# Fitting a nanobody to the acidic surface of MbtK

How does a protein grip a surface crowded with carboxylates? Aspartate and glutamate are comfortable in water, and a binder that covers them must replace the hydrogen bonds it takes away. This site on the bacterial lysine N-acyltransferase MbtK posed that problem, with aromatic rings, prolines and an arginine mixed in among the acids.

Every structure and binding effect I describe was a computational prediction, with nothing measured at the bench.

Here is the target: MTAIALRRLTRSDLPLLSGWLRLPHVARWWNEDAAPAAVEARYGPSIDGSDPTEVFLILHGGRPVGFLQRYAFGDEPDYRAELEPVVHVSATDHSLDYFVGEPDALRRGVASGAVMLAVADLWREQPEAEHVVVPVHADNLASRRVLERAGFRLVAEGELEPDNPSDDRRHVVFRIDRHATSSTSDRNGRIAL

And here is the starting nanobody: EVQLVESGGGLVQPGGSLRLSCAASGFNFPAYLMYWVRQAPGKGLEWVSEIPPSSSTIKYADSVEGRFTISRDNAKNTLYLQMNSLRPEDTAVYYCAKRLQFFDSGFGLFASRGQGTLVTVSS

I number residues sequentially along each chain, without an antibody numbering scheme. All three of the nanobody's binding loops, CDR1, CDR2 and CDR3, touched the target at the start. Every swap was in the binder, and each mutant was built on the best design so far and compared with it.

## CDR1 and the flanks of CDR3

The first mutant, L33V, was computed to be about level with the start for binding. In CDR1, the leucine had rested against target N31, and the shorter valine only grazed it. Elsewhere, binder F103 gained a backbone hydrogen bond to target D97. The leucine stayed, though its contact seemed to be worth little.

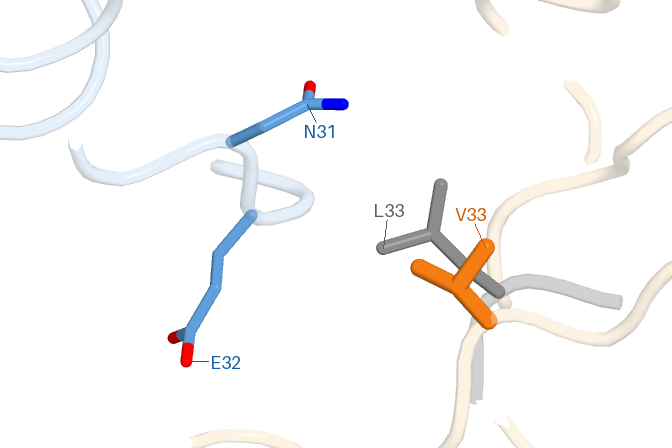
L33V beside target N31 and E32, with the old side chain gray, the new one orange and target residues blue. Only one of the repeated predictions is pictured each time, with dashes for its possible hydrogen bonds; the text counts only contacts that most of the models share.

With L100V+Q101W, predicted affinity fell. In CDR3, L100 had lain against target D78 and Y79, while Q101 had touched target R42 and hydrogen-bonded to it through the backbone. The mutant could not be placed reliably, so I cannot describe its contacts or blame either swap alone.

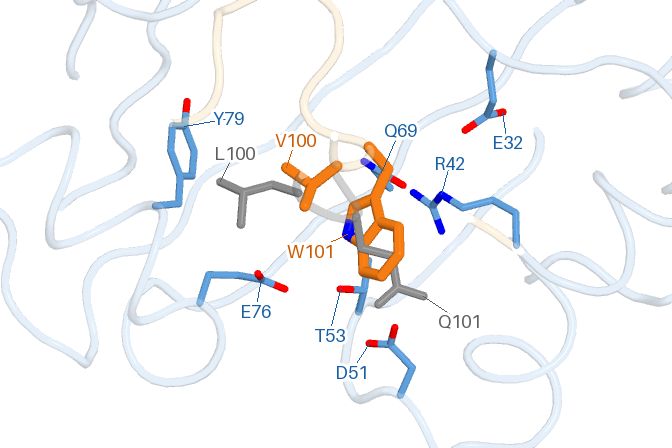
L100V+Q101W amid target residues including E32, R42, E76 and Y79.

Setting L109G against the best design so far, the predicted advantage went to the mutant. The CDR3 leucine had hardly reached target E161, whereas glycine made a backbone-to-backbone hydrogen bond with it. Binder R99, D104 and F107 also gained contacts. Perhaps removing the side chain let the loop settle closer. This swap was carried forward.

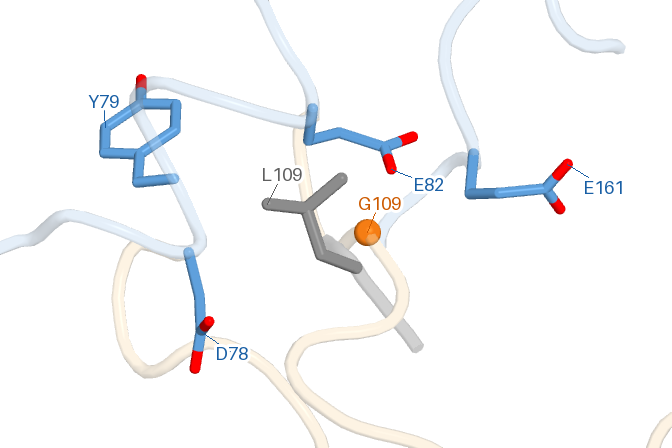
L109G with target D78, Y79, E82 and E161.

The computed effect of N28I+L100Y on binding was negative. N28, in CDR1, had only brushed target A41, while L100 had sat against target D78 and Y79. No dependable arrangement of the complex emerged, which left the cause open, and neither swap was kept.

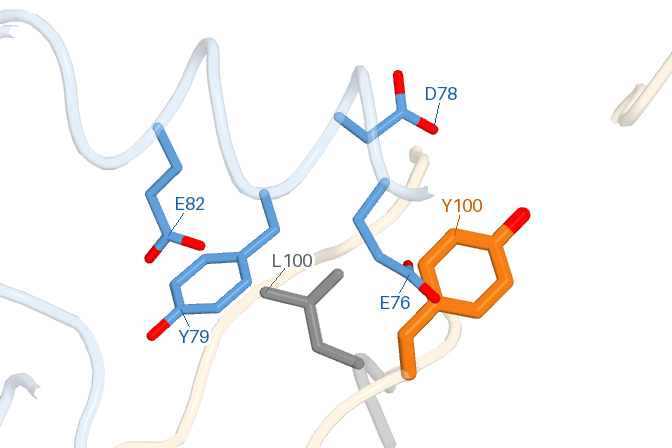
L100Y with target E76, D78, Y79 and E82.

As a result of F110K, predicted affinity was lost. The CDR3 phenylalanine had leaned on target E161. Lysine might seem a natural partner for glutamate, but it found no lasting contact. The binder shifted, and its S105 lost a backbone hydrogen bond with target H137. An opposite charge was apparently no substitute for the ring's fit.

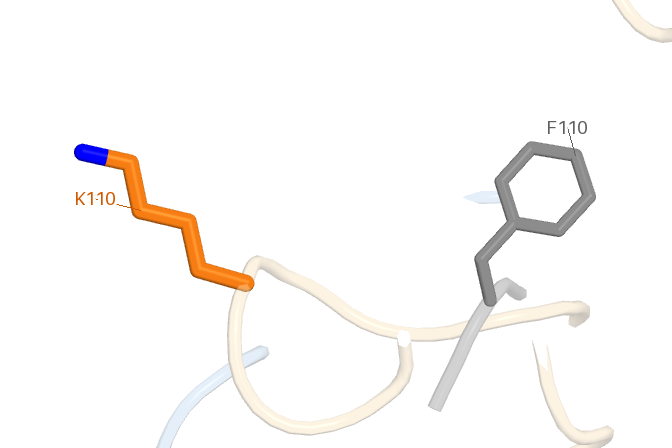
F110K with the old binder laid onto the new pose, and no target residue near enough to draw.

For L33Y against the best design so far, the modelled advantage lay with the mutant, by a wide margin. Leucine by then scarcely met target N31. Tyrosine spread across target N31, E32 and D33 and hydrogen-bonded to the D33 backbone. A broad ring with a polar tip plausibly suited this loop by offering both surface and a bonding partner. L33Y joined L109G.

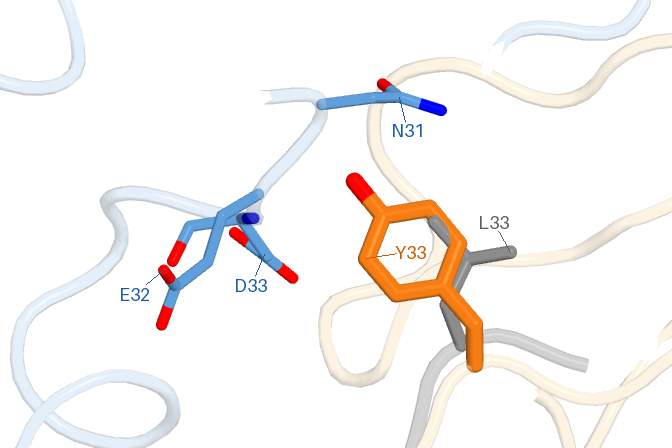
L33Y alongside target N31, E32 and D33.

## CDR3 among the carboxylates

L100H came out negative for binding in the calculation. Leucine had contacted D78, Y79 and E82 on a target helix, and histidine kept only D78 and Y79. Binder K98 also lost its salt bridge to target D78, and binder A111 its backbone hydrogen bond to target E82. The flat, polar ring may have fitted the helix less well, so leucine remained.

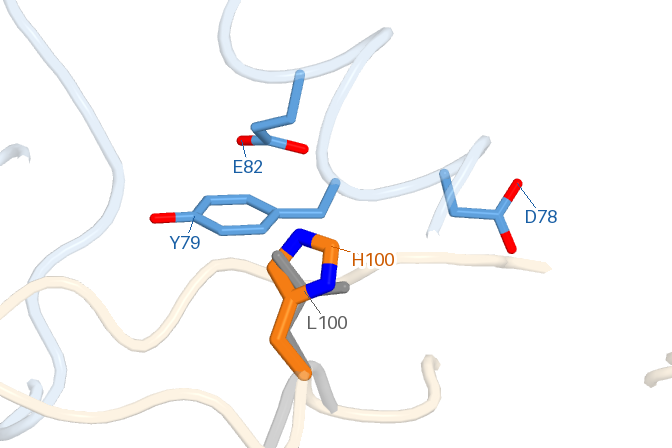
L100H next to target D78, Y79 and E82.

Q101D cost a great deal of predicted affinity. Glutamine had nestled against target R42, making a backbone hydrogen bond to it, but the aspartate mutant gave no trustworthy pose. An extra negative charge could have been unwelcome on so acidic a surface, although there were no new contacts to check that against.

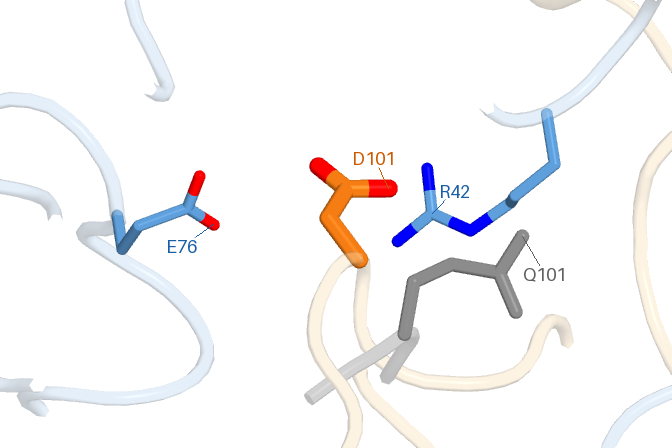
Q101D with target R42 and E76.

Between D104Q+A111G and the best design so far, the prediction favored the mutant. D104 had sat close to target D97, acid beside acid. Neutral glutamine kept the D97 contact and a hydrogen bond to the target Y98 backbone, and added bonds to the side chains of target Y98 and S143. At binder position 111, glycine gave up alanine's packing against target E82 but preserved the backbone bond.

Relief of repulsion is an attractive explanation, but neither swap was tested alone. Both were carried forward.

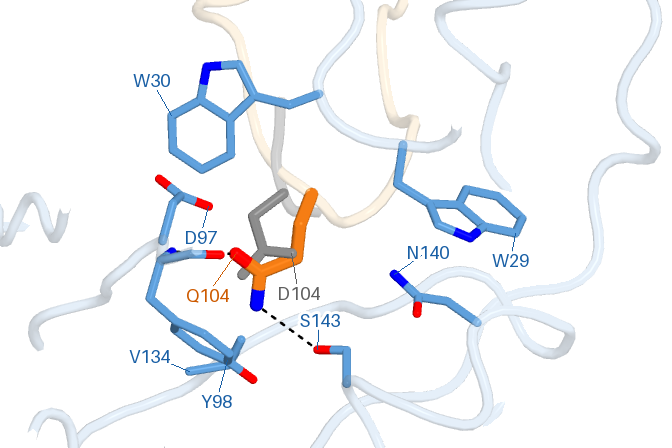
D104Q among target residues including W30, D97, Y98 and S143.

Q101D+F110K was computed to be strongly negative for binding. Q101 now only skimmed target R42, yet aspartate there brought a like charge near target E32. Lysine again forfeited the phenylalanine's contact with target E161. Each swap had been unfavorable alone in an earlier design, so both probably contributed.

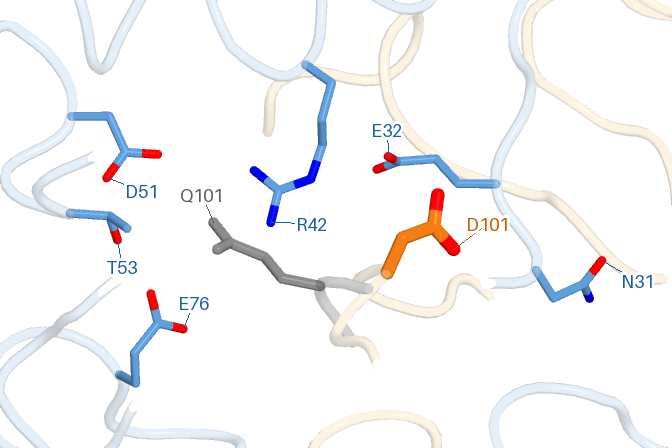
Q101D with surrounding target residues including E32, R42 and E76.

With F107W, expected affinity declined. Phenylalanine had fitted against target Y79, E82 and L160, and tryptophan reached E161 as well. However, binder Q104 lost its hydrogen bond to the target Y98 backbone, and binder G111 its bond to target E82. The larger ring seemed to gain contact at the expense of the rest of the loop.

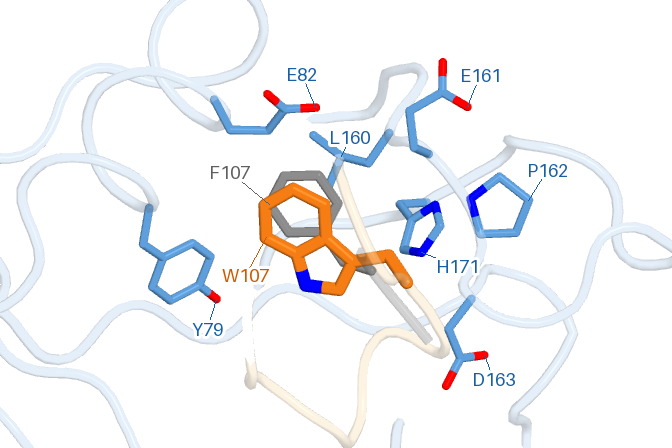
F107W with target residues including Y79, E82, L160 and E161.

## CDR2, CDR1 and the aromatic pair in CDR3

In the comparison with P53G, the best design so far held a large predicted advantage. This CDR2 proline had pressed against target D33 and A38, while glycine retained only a faint touch on D33. Binder K98 also lost its salt bridge to target D78. Proline supplies both a nonpolar surface and a restrained backbone, and either could have mattered.

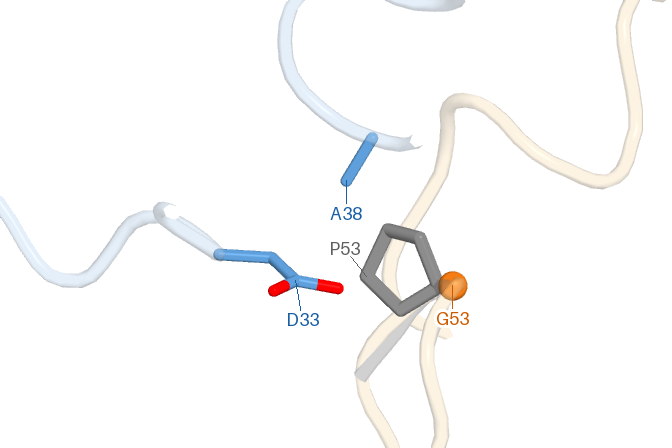
P53G beside target D33 and A38.

The modelled outcome of F102G+F103S was negative for binding. Both CDR3 rings had made only glancing contacts, including with target D97. Glycine remained marginal, serine met target W30, and binder Q104 lost its bond to the target Y98 backbone. The direct contacts explained little here, though one or both rings may have helped shape the loop.

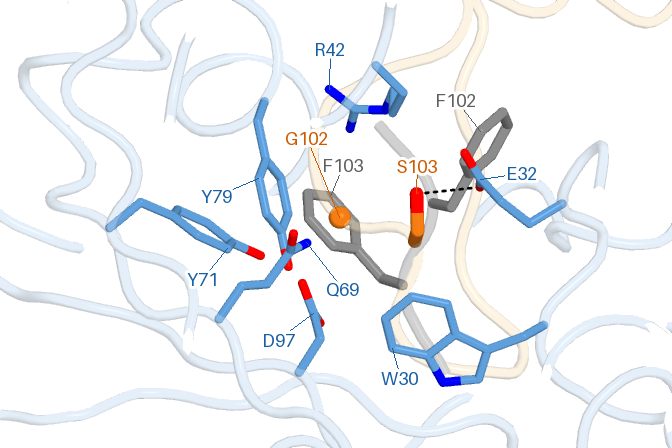
F102G+F103S amid target residues including W30, R42, Y71 and D97.

Y33N lowered the predicted affinity. Tyrosine had covered target E32 and D33 and bonded to the D33 backbone, whereas asparagine just grazed target N31. Taken with leucine and valine at this position, that suggested a need for tyrosine's reach, which neither a small polar group nor an aliphatic one supplied.

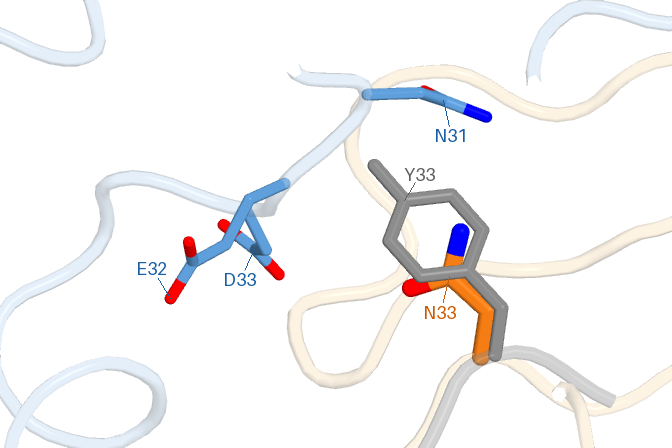
Y33N alongside target N31, E32 and D33.

## CDR3 near target P135 and D163

G106W against the best design so far went heavily to the existing design in the prediction. Glycine had shared a backbone hydrogen bond with target D163. Tryptophan instead lay against target Y79 and P135, while neighboring binder S105 lost its hold on target P135 and H137. The bulk probably displaced a stretch of closely fitted backbone.

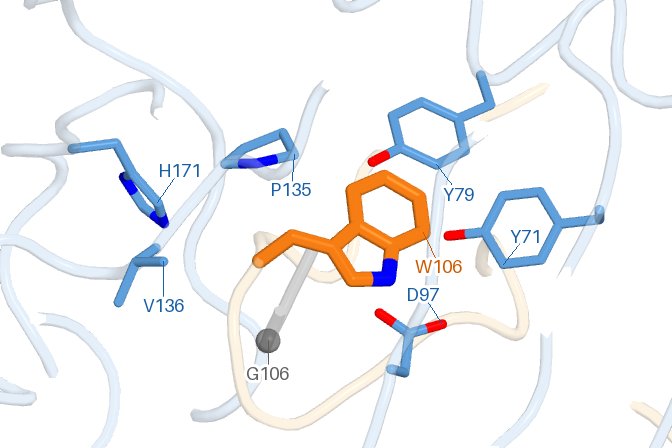
G106W with target residues including Y79, P135 and H171, the old binder laid onto the new pose.

For R99Y, the computed effect on binding was sharply negative. Arginine had hydrogen-bonded to the backbone of target N31 while touching target D163. Tyrosine kept the D163 contact and even bonded to it, but dropped the link to N31. Binder F110 and G111 lost contacts too. A long, positive side chain appeared better suited to spanning these two acidic loops.

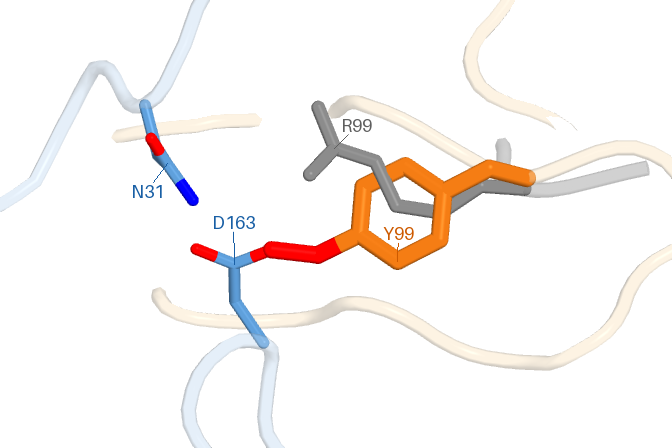
R99Y with target N31 and D163.

As a result of N28I+S105R, modelled affinity dropped. In CDR1, isoleucine traded asparagine's hydrogen bond to the target A41 backbone for contact with target P45. Serine had touched target P135 and used its backbone to bond with target H137 and H171, whereas arginine lay against target W29 and W30. Both positions surrendered hydrogen bonds, and I cannot divide the loss between them.

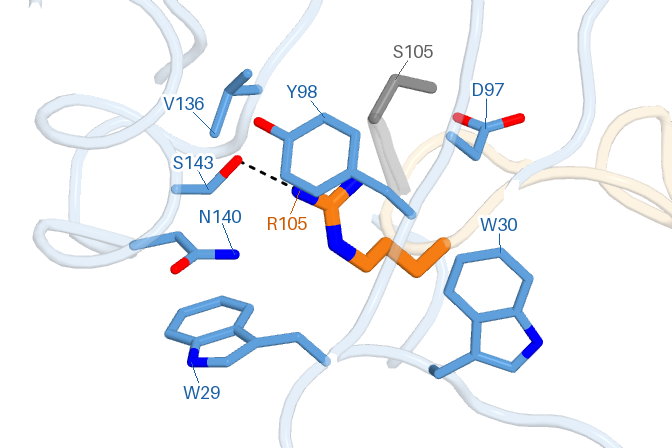
S105R with target residues including W29, W30 and D97, the old binder laid onto the new pose.

## The whole interface

The best design overall carried L33Y+D104Q+L109G+A111G. It was predicted to bind far better than the start, and its interface was modelled with confidence.

Here is its sequence: EVQLVESGGGLVQPGGSLRLSCAASGFNFPAYYMYWVRQAPGKGLEWVSEIPPSSSTIKYADSVEGRFTISRDNAKNTLYLQMNSLRPEDTAVYYCAKRLQFFQSGFGGFGSRGQGTLVTVSS

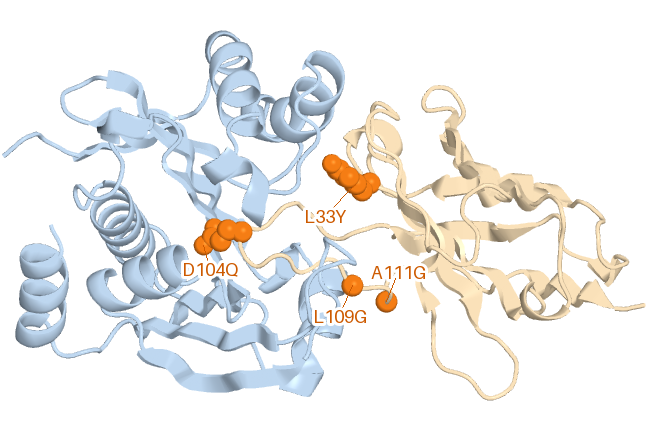
The final complex, with the target pale blue, the binder pale orange and side chains that differ from the start as orange spheres.

So what did this target want from a binder? Around target D33, the predictions favored tyrosine at binder position 33, for its reach and hydrogen bonding, and proline at 53. In CDR3, they favored arginine at 99 spanning target N31 and D163, leucine at 100 against the helix bearing target Y79, and phenylalanines at 107 and 110.

Much of the remaining grip came from backbone hydrogen bonds, made by binder S105, G106, G108 and G111. Small residues were preferred along this stretch, most clearly glycine at 106 and 109, although the final backbone bond to target E161 came from G108. Neutral, polar glutamine at 104 was favored together with glycine at 111.

The predictions argued against an acid at binder position 101, lysine at 110, tryptophan at 106 or 107, and removing both rings at 102 and 103. Overall, they favored a binder that kept its own acids clear of the target's and left its CDR3 backbone room to lie close.